Biochemist: What surface of the target does this antibody Fv cover?

Structural biologist: Mostly a face of β-strands on the UPF0237 protein HMPREF0373_02512 from Bacillota, with hydrophobic and polar side chains intermixed. The structures are computed rather than measured, so every binding effect is a prediction too.

Biochemist: The target sequence is: MRENTMEKTTDKTIITVVGKDTVGIIAKVCTYLASNSINVLDISQTIVQDFFNMMMIVDMSSSAKPFADCVKELEQLGEEIGVKIRCQREEIFDMMHRI

The starting Fv is: VH: QVQLPESGPRLVKPSETLSLTCSVSGESNSISGYIYTWIRQHPGKGLEWIGNIDSSGSTNYSPSLKTRLTISIDTSKNQFYLRLNSATAADTAVYYCARHLAFYNFGIPVQTMGLVWGQGTTVTVSS VL: DIVMTQSPLSLPVTPGEPASISCRSSQSLLNFLGFYDLDWYLQKPGQSPQLLIYLEDLRASGVPDRFSGSGSGTYFTLKISRVEAEDVGVYYCMQSLKSPRTFGQGTKVEIK

The two are predicted to dock like this:
């Protein structure tokens, strides 16, 4: 049940980027998001040796494209820049994250 | 580069305890924020995962060894340990310590990557 | 336990030729973030294993681009586009999705 019928509903998505640390990864992902009216709510990154991992929480509620199209295009962007990009709904991450 | 030398007795008698130490050193001296692992390789066989431990002391053990196995960590010494009770000839192997490369985002471990391995130490269980 | 099965177990090669090793898991290796928790290691004669490929197809630092990984679900492949003499040794796949972590049996690559 939603907490109330008037609460602002955000369409939160977690974007995970993994790969070799190279110039411009963050900028290219953020450029895609901005071009599609996707707002970044939070970002965290870690570099271990030369490996890069970034997680972004984004708001898809005003997205220019449906979630499925953005997922496909972000995965394609990852192929172009040499990293892996994957997307999940935030609620799955909040419930199931562990290693 | 991180270094993971294994040390301990190379000959263990049956029914005694096999004890090994992994010392973590090199470009990263802290063992906090990583997952540390023991793996062994039996003569003429492949690799067998034994178990792991994080810096809080939380462990996971191979079910086949669990009843005889203790892995522990001393963060002040940058060391973690393997203790395998009631050794038999089947425990003869090369023992490796290893470190999981792990990513932490938003203060939690969110993804692991492959292992970085020590050199290995041969332990023989024999009378 | 997730069972990892490698094929072939022995792979004689001629330098300059391609080589391919397969690895099958008894269940999907897809994690909650959408990555496959499948690594490849090479153990050269007299050495400890070293990481070649992680997360199914990402090359570890310093690994030549003649090594590539592919696959999805339960079936994964390591390819060497042109084998060199230094590539001899035993190749292992490993899953890190579930405890206990498990390895394939190994594939011994040697020069014909």
């Amino acid at each position: 049940m939603r907490e109330n019928t008037m609460e602002k509903t955000t369409d939160k998505t977690i974007i995970t980027v993994v790969g070799k640390d190279t110039v411009g990864i963050i900028a290219k992902v953020c450029t895609y998001l901005a071009s599609n009216s996707i707002n970044v709510l939070d970002i965290s990154q870690t570099i271990v040796q030369d490996f890069f991992n970034m997680m972004m929480i984004v708001d898809m509620s005003s997205s220019a494209k449906p979630f499925a199209d953005c997922v496909k295009e972000l995965e394609q962007l990852g192929e172009e820049i040499g990293v892996k990009i994957r997307c999940q709904r935030e609620e799955i991450f909040d419930m199931m994250h562990r290693i | 580069q991180v270094q993971l030398p294994e040390s301990g007795p190379r000959l263990v008698k049956p029914s005694e305890t096999l004890s090994l130490t992994c010392s973590v050193s090199g470009e990263s001296n802290s063992i906090s924020g990583y997952i540390y692992t023991w793996i062994r390789q039996h003569p003429g066989k492949g690799l067998e995962w034994i178990g792991n431990i994080d810096s809080s002391g939380s462990t996971n053990y191979s079910p086949s060894l669990k009843t005889r196995l203790t892995i522990s960590i001393d963060t002040s010494k940058n060391q973690f340990y393997l203790r395998l009770n009631s050794a038999t000839a089947a425990d003869t192997a090369v023992y490796y310590c290893a470190r999981h490369l792990a990513f932490y985002n938003f203060g939690i471990p969110v993804q692991t990557m492959g292992l970085v391995w020590g050199q290995g130490t041969t332990v023989t269980v024999s009378s | 336990d997730i069972v990892m099965t490698q094929s072939p177990l022995s792979l004689p090669v001629t330098p300059g030729e391609p080589a391919s090793i397969s690895c099958r898991s008894s269940q999907s290796l897809l994690n909650f973030l959408g990555f496959y928790d499948l690594d490849w290691y090479l153990q050269k004669p007299g050495q400890s294993p070293q990481l070649l490929i992680y997360l199914e197809d990402l090359r570890a630092s310093g690994v030549p681009d003649r090594f590539s990984g592919s696959g999805s679900g339960t079936y994964f492949t390591l390819k060497i586009s042109r084998v060199e003499a230094e590539d001899v040794g035993v190749y292992y796949c490993m899953q890190s999705l579930k405890s206990p972590r498990t390895f394939g049996q190994g594939t011994k690559v040697e020069i014909k």

Numbering is sequential along each chain. H: and L: mark the antibody's heavy and light chains, and unprefixed residues belong to the target. Each mutant is made from the baseline, the best design so far, and compared with it. Do H:N105H, H:P109E and L:L58W together reduce binding?

Structural biologist: No, predicted binding holds, and the baseline stays. In CDR-H3, H:Asn105 hydrogen-bonds to Ser44, Thr46, Asn53 and the Gln45 backbone. Histidine keeps Ser44 and Asn53 as partners, which may be why it is tolerated. H:Glu109 loses proline's contact with Ile99, while L:Trp58 in CDR-L2 leaves Val18 but stays against Lys84.

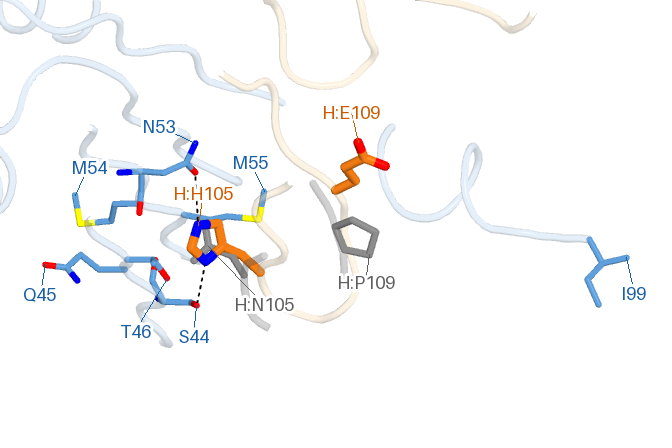
H:N105H and H:P109E near Ser44, Asn53 and Ile99, with old side chains gray, new ones orange and target residues blue. Each close-up shows one of several predicted models, with close polar atoms joined by dashes; the text follows the consensus of the predictions, so the two can differ.

Biochemist: How do L:F32Y, L:G34Y and L:L58N alter the interaction?

Structural biologist: It is greatly diminished in the prediction. In CDR-L1, L:Tyr32 keeps Met96 and adds Phe93 and a backbone hydrogen bond to Gln88, which L:Leu33 loses. L:Tyr34 retains glycine's backbone bond to Arg86. L:Asn58 only grazes the target, where leucine rests against Val18 and Lys84. Losing that nonpolar contact, or glycine's flexibility, may outweigh the gains.

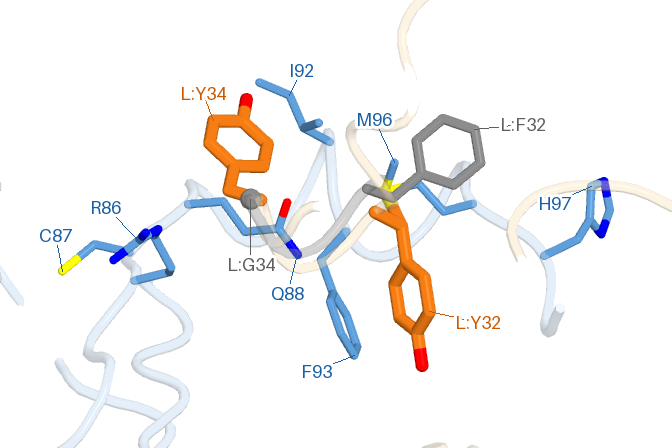
L:F32Y and L:G34Y with Arg86, Gln88, Phe93 and Met96.

Biochemist: Do H:V110T and H:M113L make the association less stable?

Structural biologist: No, it is predicted to become more stable, and this mutant becomes the baseline. Both positions are in CDR-H3. H:Thr110 contacts Met55 as valine does, with a hydroxyl in place of a methyl, while H:Leu113 lacks methionine's contact with Phe51. H:Asn105 gains a bond to the Ser44 backbone, and L:Leu33 trades its Gln88 bond for contact with Met55. These small changes don't clearly explain the gain.

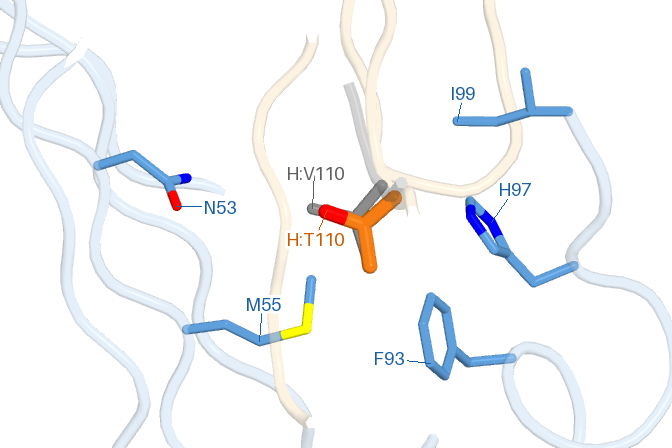
H:V110T with Asn53, Met55 and Phe93.

Biochemist: Would H:A102G, H:N105T and H:F106M help or hurt?

Structural biologist: Hurt, and badly, by prediction. H:Ala102 only brushes Val48, but H:Asn105 bonds to Ser44 and Asn53, and H:Phe106 lies across Asp42, Ile43, Ser44, Met55 and Ile57. None of the replacements holds a steady contact. This stretch of CDR-H3 looks like an anchor, though the damage can't be assigned to one replacement.

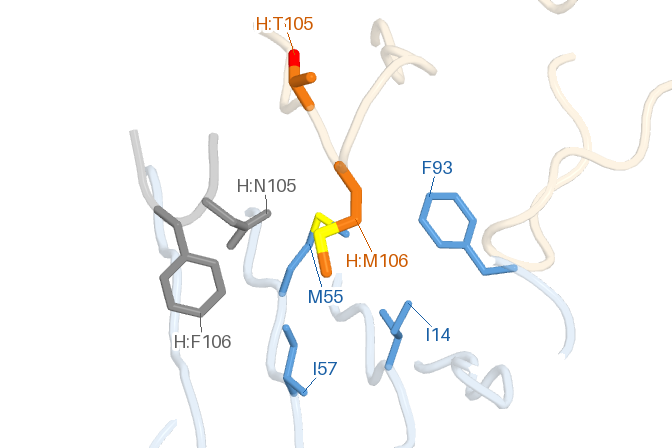
H:F106M and H:N105T with Met55 and Ile57, the old binder superimposed on the new pose.

Biochemist: What is the expected outcome of H:Y104F, L:F32Y and L:L33Q?

Structural biologist: Probably diminished binding. Either ring at H:104 makes only glancing contact with Ser44 and Thr46, and L:Tyr32 again adds contacts beyond Met96. The visible loss is at L:33, where leucine nestles against Met55 and Phe93 and glutamine merely skims them. A polar amide seems a poor match for that greasy patch.

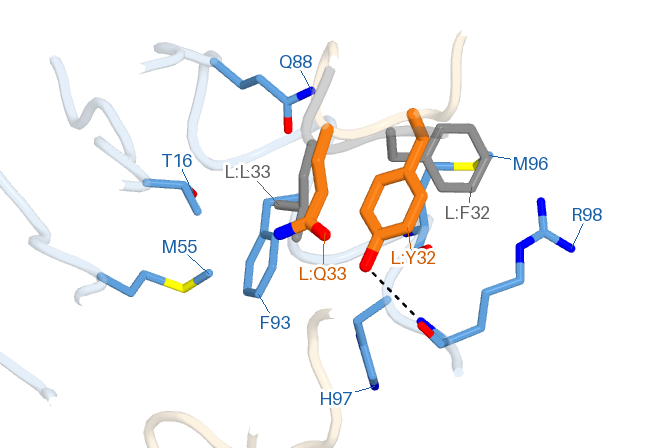
L:F32Y and L:L33Q with Met55, Gln88, Phe93 and Met96.

Biochemist: Do H:F106M and L:L33D sacrifice binding strength?

Structural biologist: Yes, predicted strength drops, and the binder shifts on the target. H:Met106 reaches the same residues as phenylalanine but loses the backbone hydrogen bond to Ser44. L:Asp33 keeps Phe93 and forms a salt bridge with Arg98, yet gives up Met55. The new charge pair apparently doesn't make up for the losses.

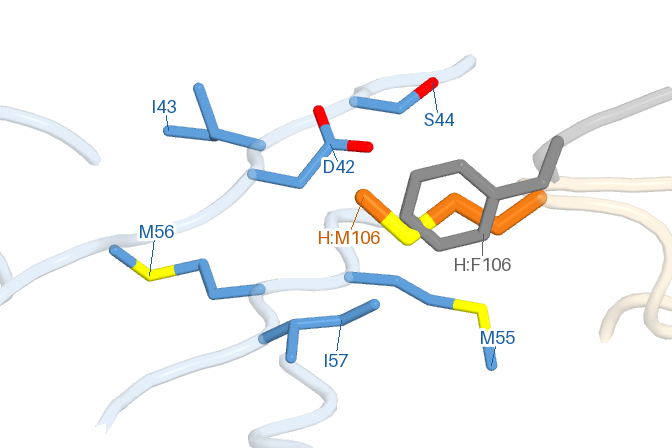
H:F106M with Asp42, Ile43, Ser44, Met55 and Ile57.

Biochemist: Do H:L113I, L:L33F and L:L55Q reduce binding?

Structural biologist: Yes, predicted binding falls. H:Ile113 picks up Phe51, and L:Phe33 preserves leucine's contacts with Met55 and Phe93. In CDR-L2, L:Gln55 keeps the backbone bond to Lys84 but loses leucine's contact with Val18. Uncovering that hydrophobic side chain is a plausible cost.

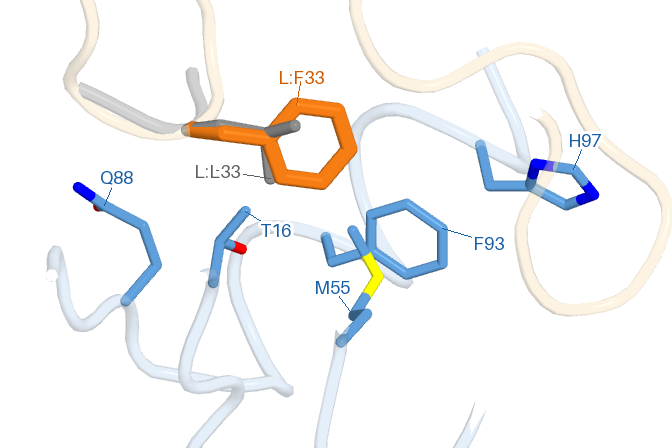
L:L33F with Thr16, Met55 and Phe93.

Biochemist: How do H:F103L, L:F32I and L:R101H alter the interaction?

Structural biologist: They leave it essentially unaltered in the model, so the baseline stands. H:Phe103 contacts Val48, Phe51 and Asn53, and leucine exchanges Phe51 for Val18. L:Ile32 keeps Met96 and adds Ile92. Neither residue at L:101, in CDR-L3, engages the target steadily. Aromatic rings appear dispensable at H:103 and L:32.

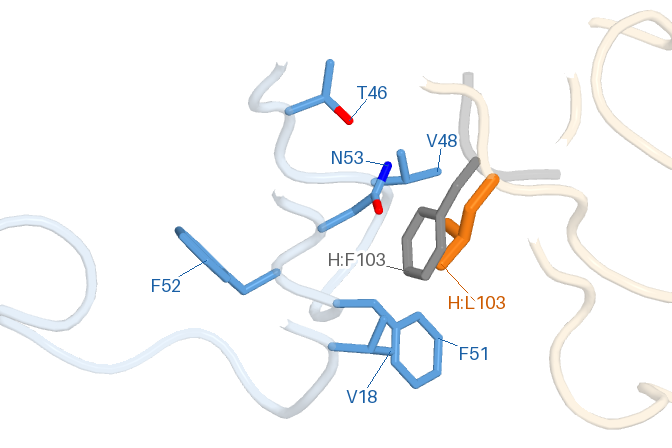
H:F103L with Val18, Val48, Phe51 and Asn53.

Biochemist: Do H:N105Y and L:L55A make the association less stable?

Structural biologist: Yes, much less stable, as computed. H:Tyr105 still touches Ser44 and Met55 but makes none of asparagine's hydrogen bonds, and neighbouring H:Phe106 loses Asp42 and Ile43. L:Ala55 keeps the Lys84 backbone bond but no longer reaches Val18. Either loss could matter, and bulk at H:105 seems no substitute for well-placed polar atoms.

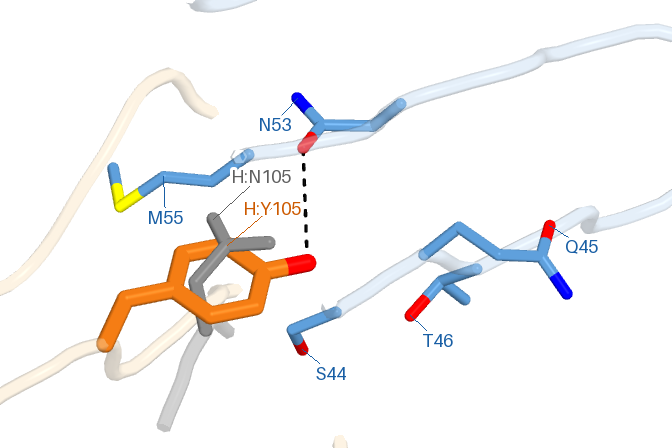
H:N105Y with Ser44, Asn53 and Met55.

Biochemist: Would H:P109N, L:F35H and L:L55I help or hurt?

Structural biologist: They are predicted to hurt considerably. H:Asn109 loses proline's contact with Ile99. L:Phe35 in CDR-L1 covers Thr16, Val18, Lys84 and Arg86; histidine hydrogen-bonds to Thr16 and keeps the rest, but offers a smaller, more polar ring. L:Ile55 loses Val18 despite being hydrophobic, suggesting that leucine's shape matters there.

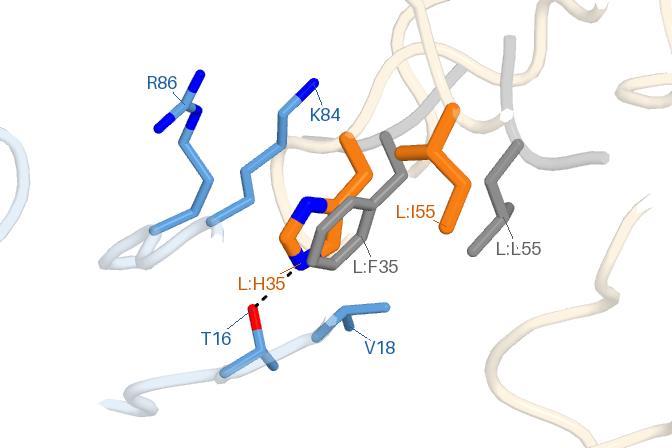
L:F35H and L:L55I with Thr16, Val18, Lys84 and Arg86.

Biochemist: What is the expected outcome of H:N105T and H:T110V?

Structural biologist: Probably much weaker binding. H:Val110 restores the starting residue and still contacts Met55. H:Thr105 loses the bonds to Ser44 and Asn53 and scarcely reaches Met55, while H:Phe106 again loses Asp42 and Ile43. Since the starting design accommodates valine, H:N105T is the likelier cause. Its short, branched side chain probably can't span those polar partners.

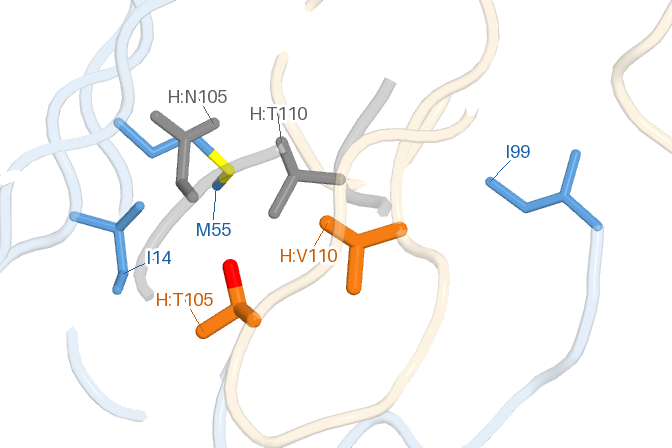
H:N105T and H:T110V with Ile14, Met55 and Ile99, the old binder superimposed on the new pose.

Biochemist: Do H:F103Q, H:G114I and L:F32I sacrifice binding strength?

Structural biologist: No, predicted strength improves, and all three carry forward into the new baseline. H:Gln103 gives up the ring's packing against Val48 and Phe51 but hydrogen-bonds to Thr46 and to the backbones of Thr46 and Phe51. An amide can both donate and accept, which may suit these exposed polar groups. L:Ile32 contacts Met95 instead of Met96. H:114, like the glycine before it, has no steady contact as isoleucine, but H:Leu115 now meets Phe51. H:Thr110 also trades Met55 for a bond to Asn53. No single replacement can take the credit.

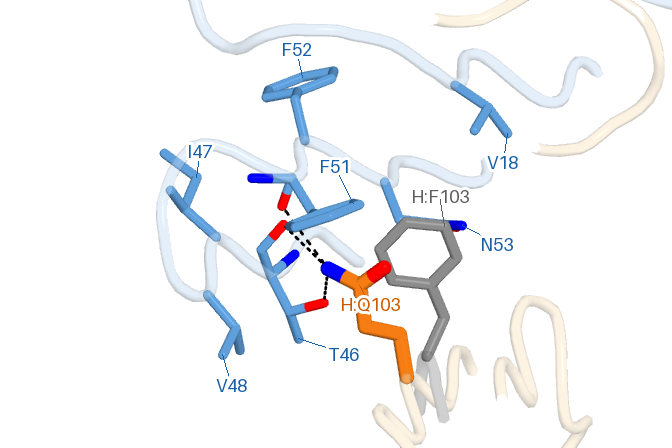
H:F103Q with Thr46, Val48, Phe51 and Asn53.

Biochemist: Do H:F106Q, L:F35Y and L:D57W reduce binding?

Structural biologist: Yes, sharply in the prediction, and the binder moves. H:Gln106 holds none of phenylalanine's contacts, and H:Gln103 loses its bonds to the target backbone. L:Trp57 in CDR-L2 touches Val18 and Lys84 but forfeits aspartate's salt bridge to Lys84. L:Tyr35 adds hydrogen bonds to Thr16 and the Lys84 backbone, which apparently can't compensate.

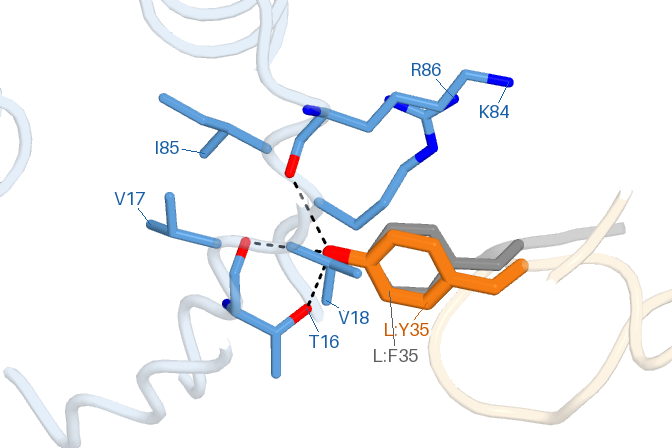
L:F35Y with Thr16, Val18, Lys84 and Arg86.

Biochemist: How do H:G107E and L:L33R alter the interaction?

Structural biologist: The modelled interaction is greatly diminished, with a displaced pose. H:Gly107 has no steady contact, and glutamate there puts a negative charge near Asp42. L:Arg33 only grazes the surface, where leucine contacts Met55 and bonds through its backbone to Gln88. H:Gln103 again loses its backbone partners. Repulsion and lost packing may both contribute.

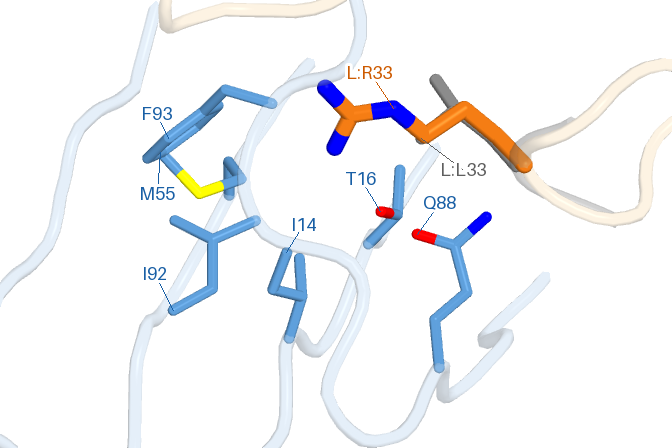
L:L33R with Thr16, Met55, Gln88 and Phe93.

Biochemist: Do H:N105S, H:I108R and L:L33R make the association less stable?

Structural biologist: Yes, it is predicted to be less stable. H:Ser105 keeps Asn53 and Met55 but loses Ser44, perhaps being too short. H:Arg108 exchanges isoleucine's contact with Met96 for packing and a hydrogen bond at Phe93. L:Arg33 reaches Met96 but abandons Met55 and Gln88.

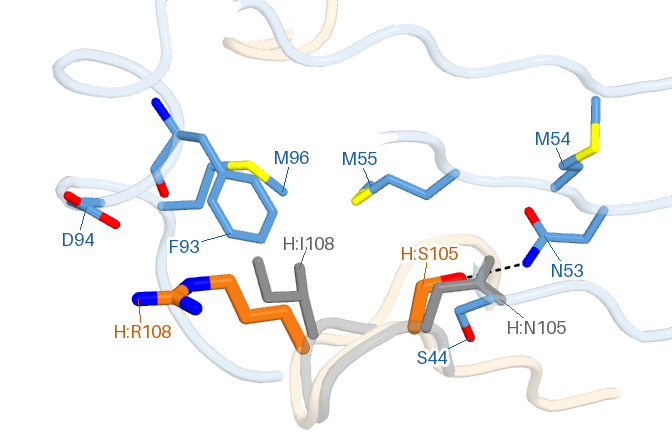
H:N105S and H:I108R with Ser44, Asn53, Phe93 and Met96.

Biochemist: Which design is best overall?

Structural biologist: The one carrying H:F103Q, H:V110T, H:M113L, H:G114I and L:F32I. It is predicted to bind far better than the start, with a confidently modelled interface.

Its sequence is: VH: QVQLPESGPRLVKPSETLSLTCSVSGESNSISGYIYTWIRQHPGKGLEWIGNIDSSGSTNYSPSLKTRLTISIDTSKNQFYLRLNSATAADTAVYYCARHLAQYNFGIPTQTLILVWGQGTTVTVSS VL: DIVMTQSPLSLPVTPGEPASISCRSSQSLLNILGFYDLDWYLQKPGQSPQLLIYLEDLRASGVPDRFSGSGSGTYFTLKISRVEAEDVGVYYCMQSLKSPRTFGQGTKVEIK

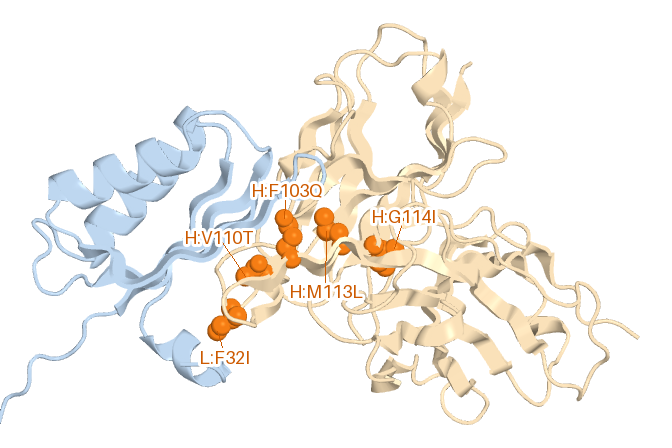
The whole final complex, with the target pale blue, the binder pale orange and side chains that differ from the start as orange spheres.

Biochemist: So what does this target want from a binder?

Structural biologist: With the caveat that replacements always come in groups, the predictions favor a CDR-H3 that places hydrogen-bonding groups against Ser44, Thr46 and Asn53. That means glutamine at H:103, threonine at H:110 and asparagine at H:105, where histidine also seems tolerated. Beside them, H:Phe106 covers Met55 and Ile57, and leucines at H:101, H:113 and H:115 meet Phe51.

On the light chain, they favor hydrophobic side chains: L:Ile32 against Met95, L:Leu33 against Met55, and L:Phe35, L:Leu55 and L:Leu58 around Val18. L:Glu56 and L:Asp57 supply the negative charge that pairs with Lys84.

They argue against residues at H:105 that can't bond to both Ser44 and Asn53, flexible or polar substitutes for H:Phe106, polar or charged residues at L:33, losing the contact between L:55 and Val18, and an acidic side chain near Asp42.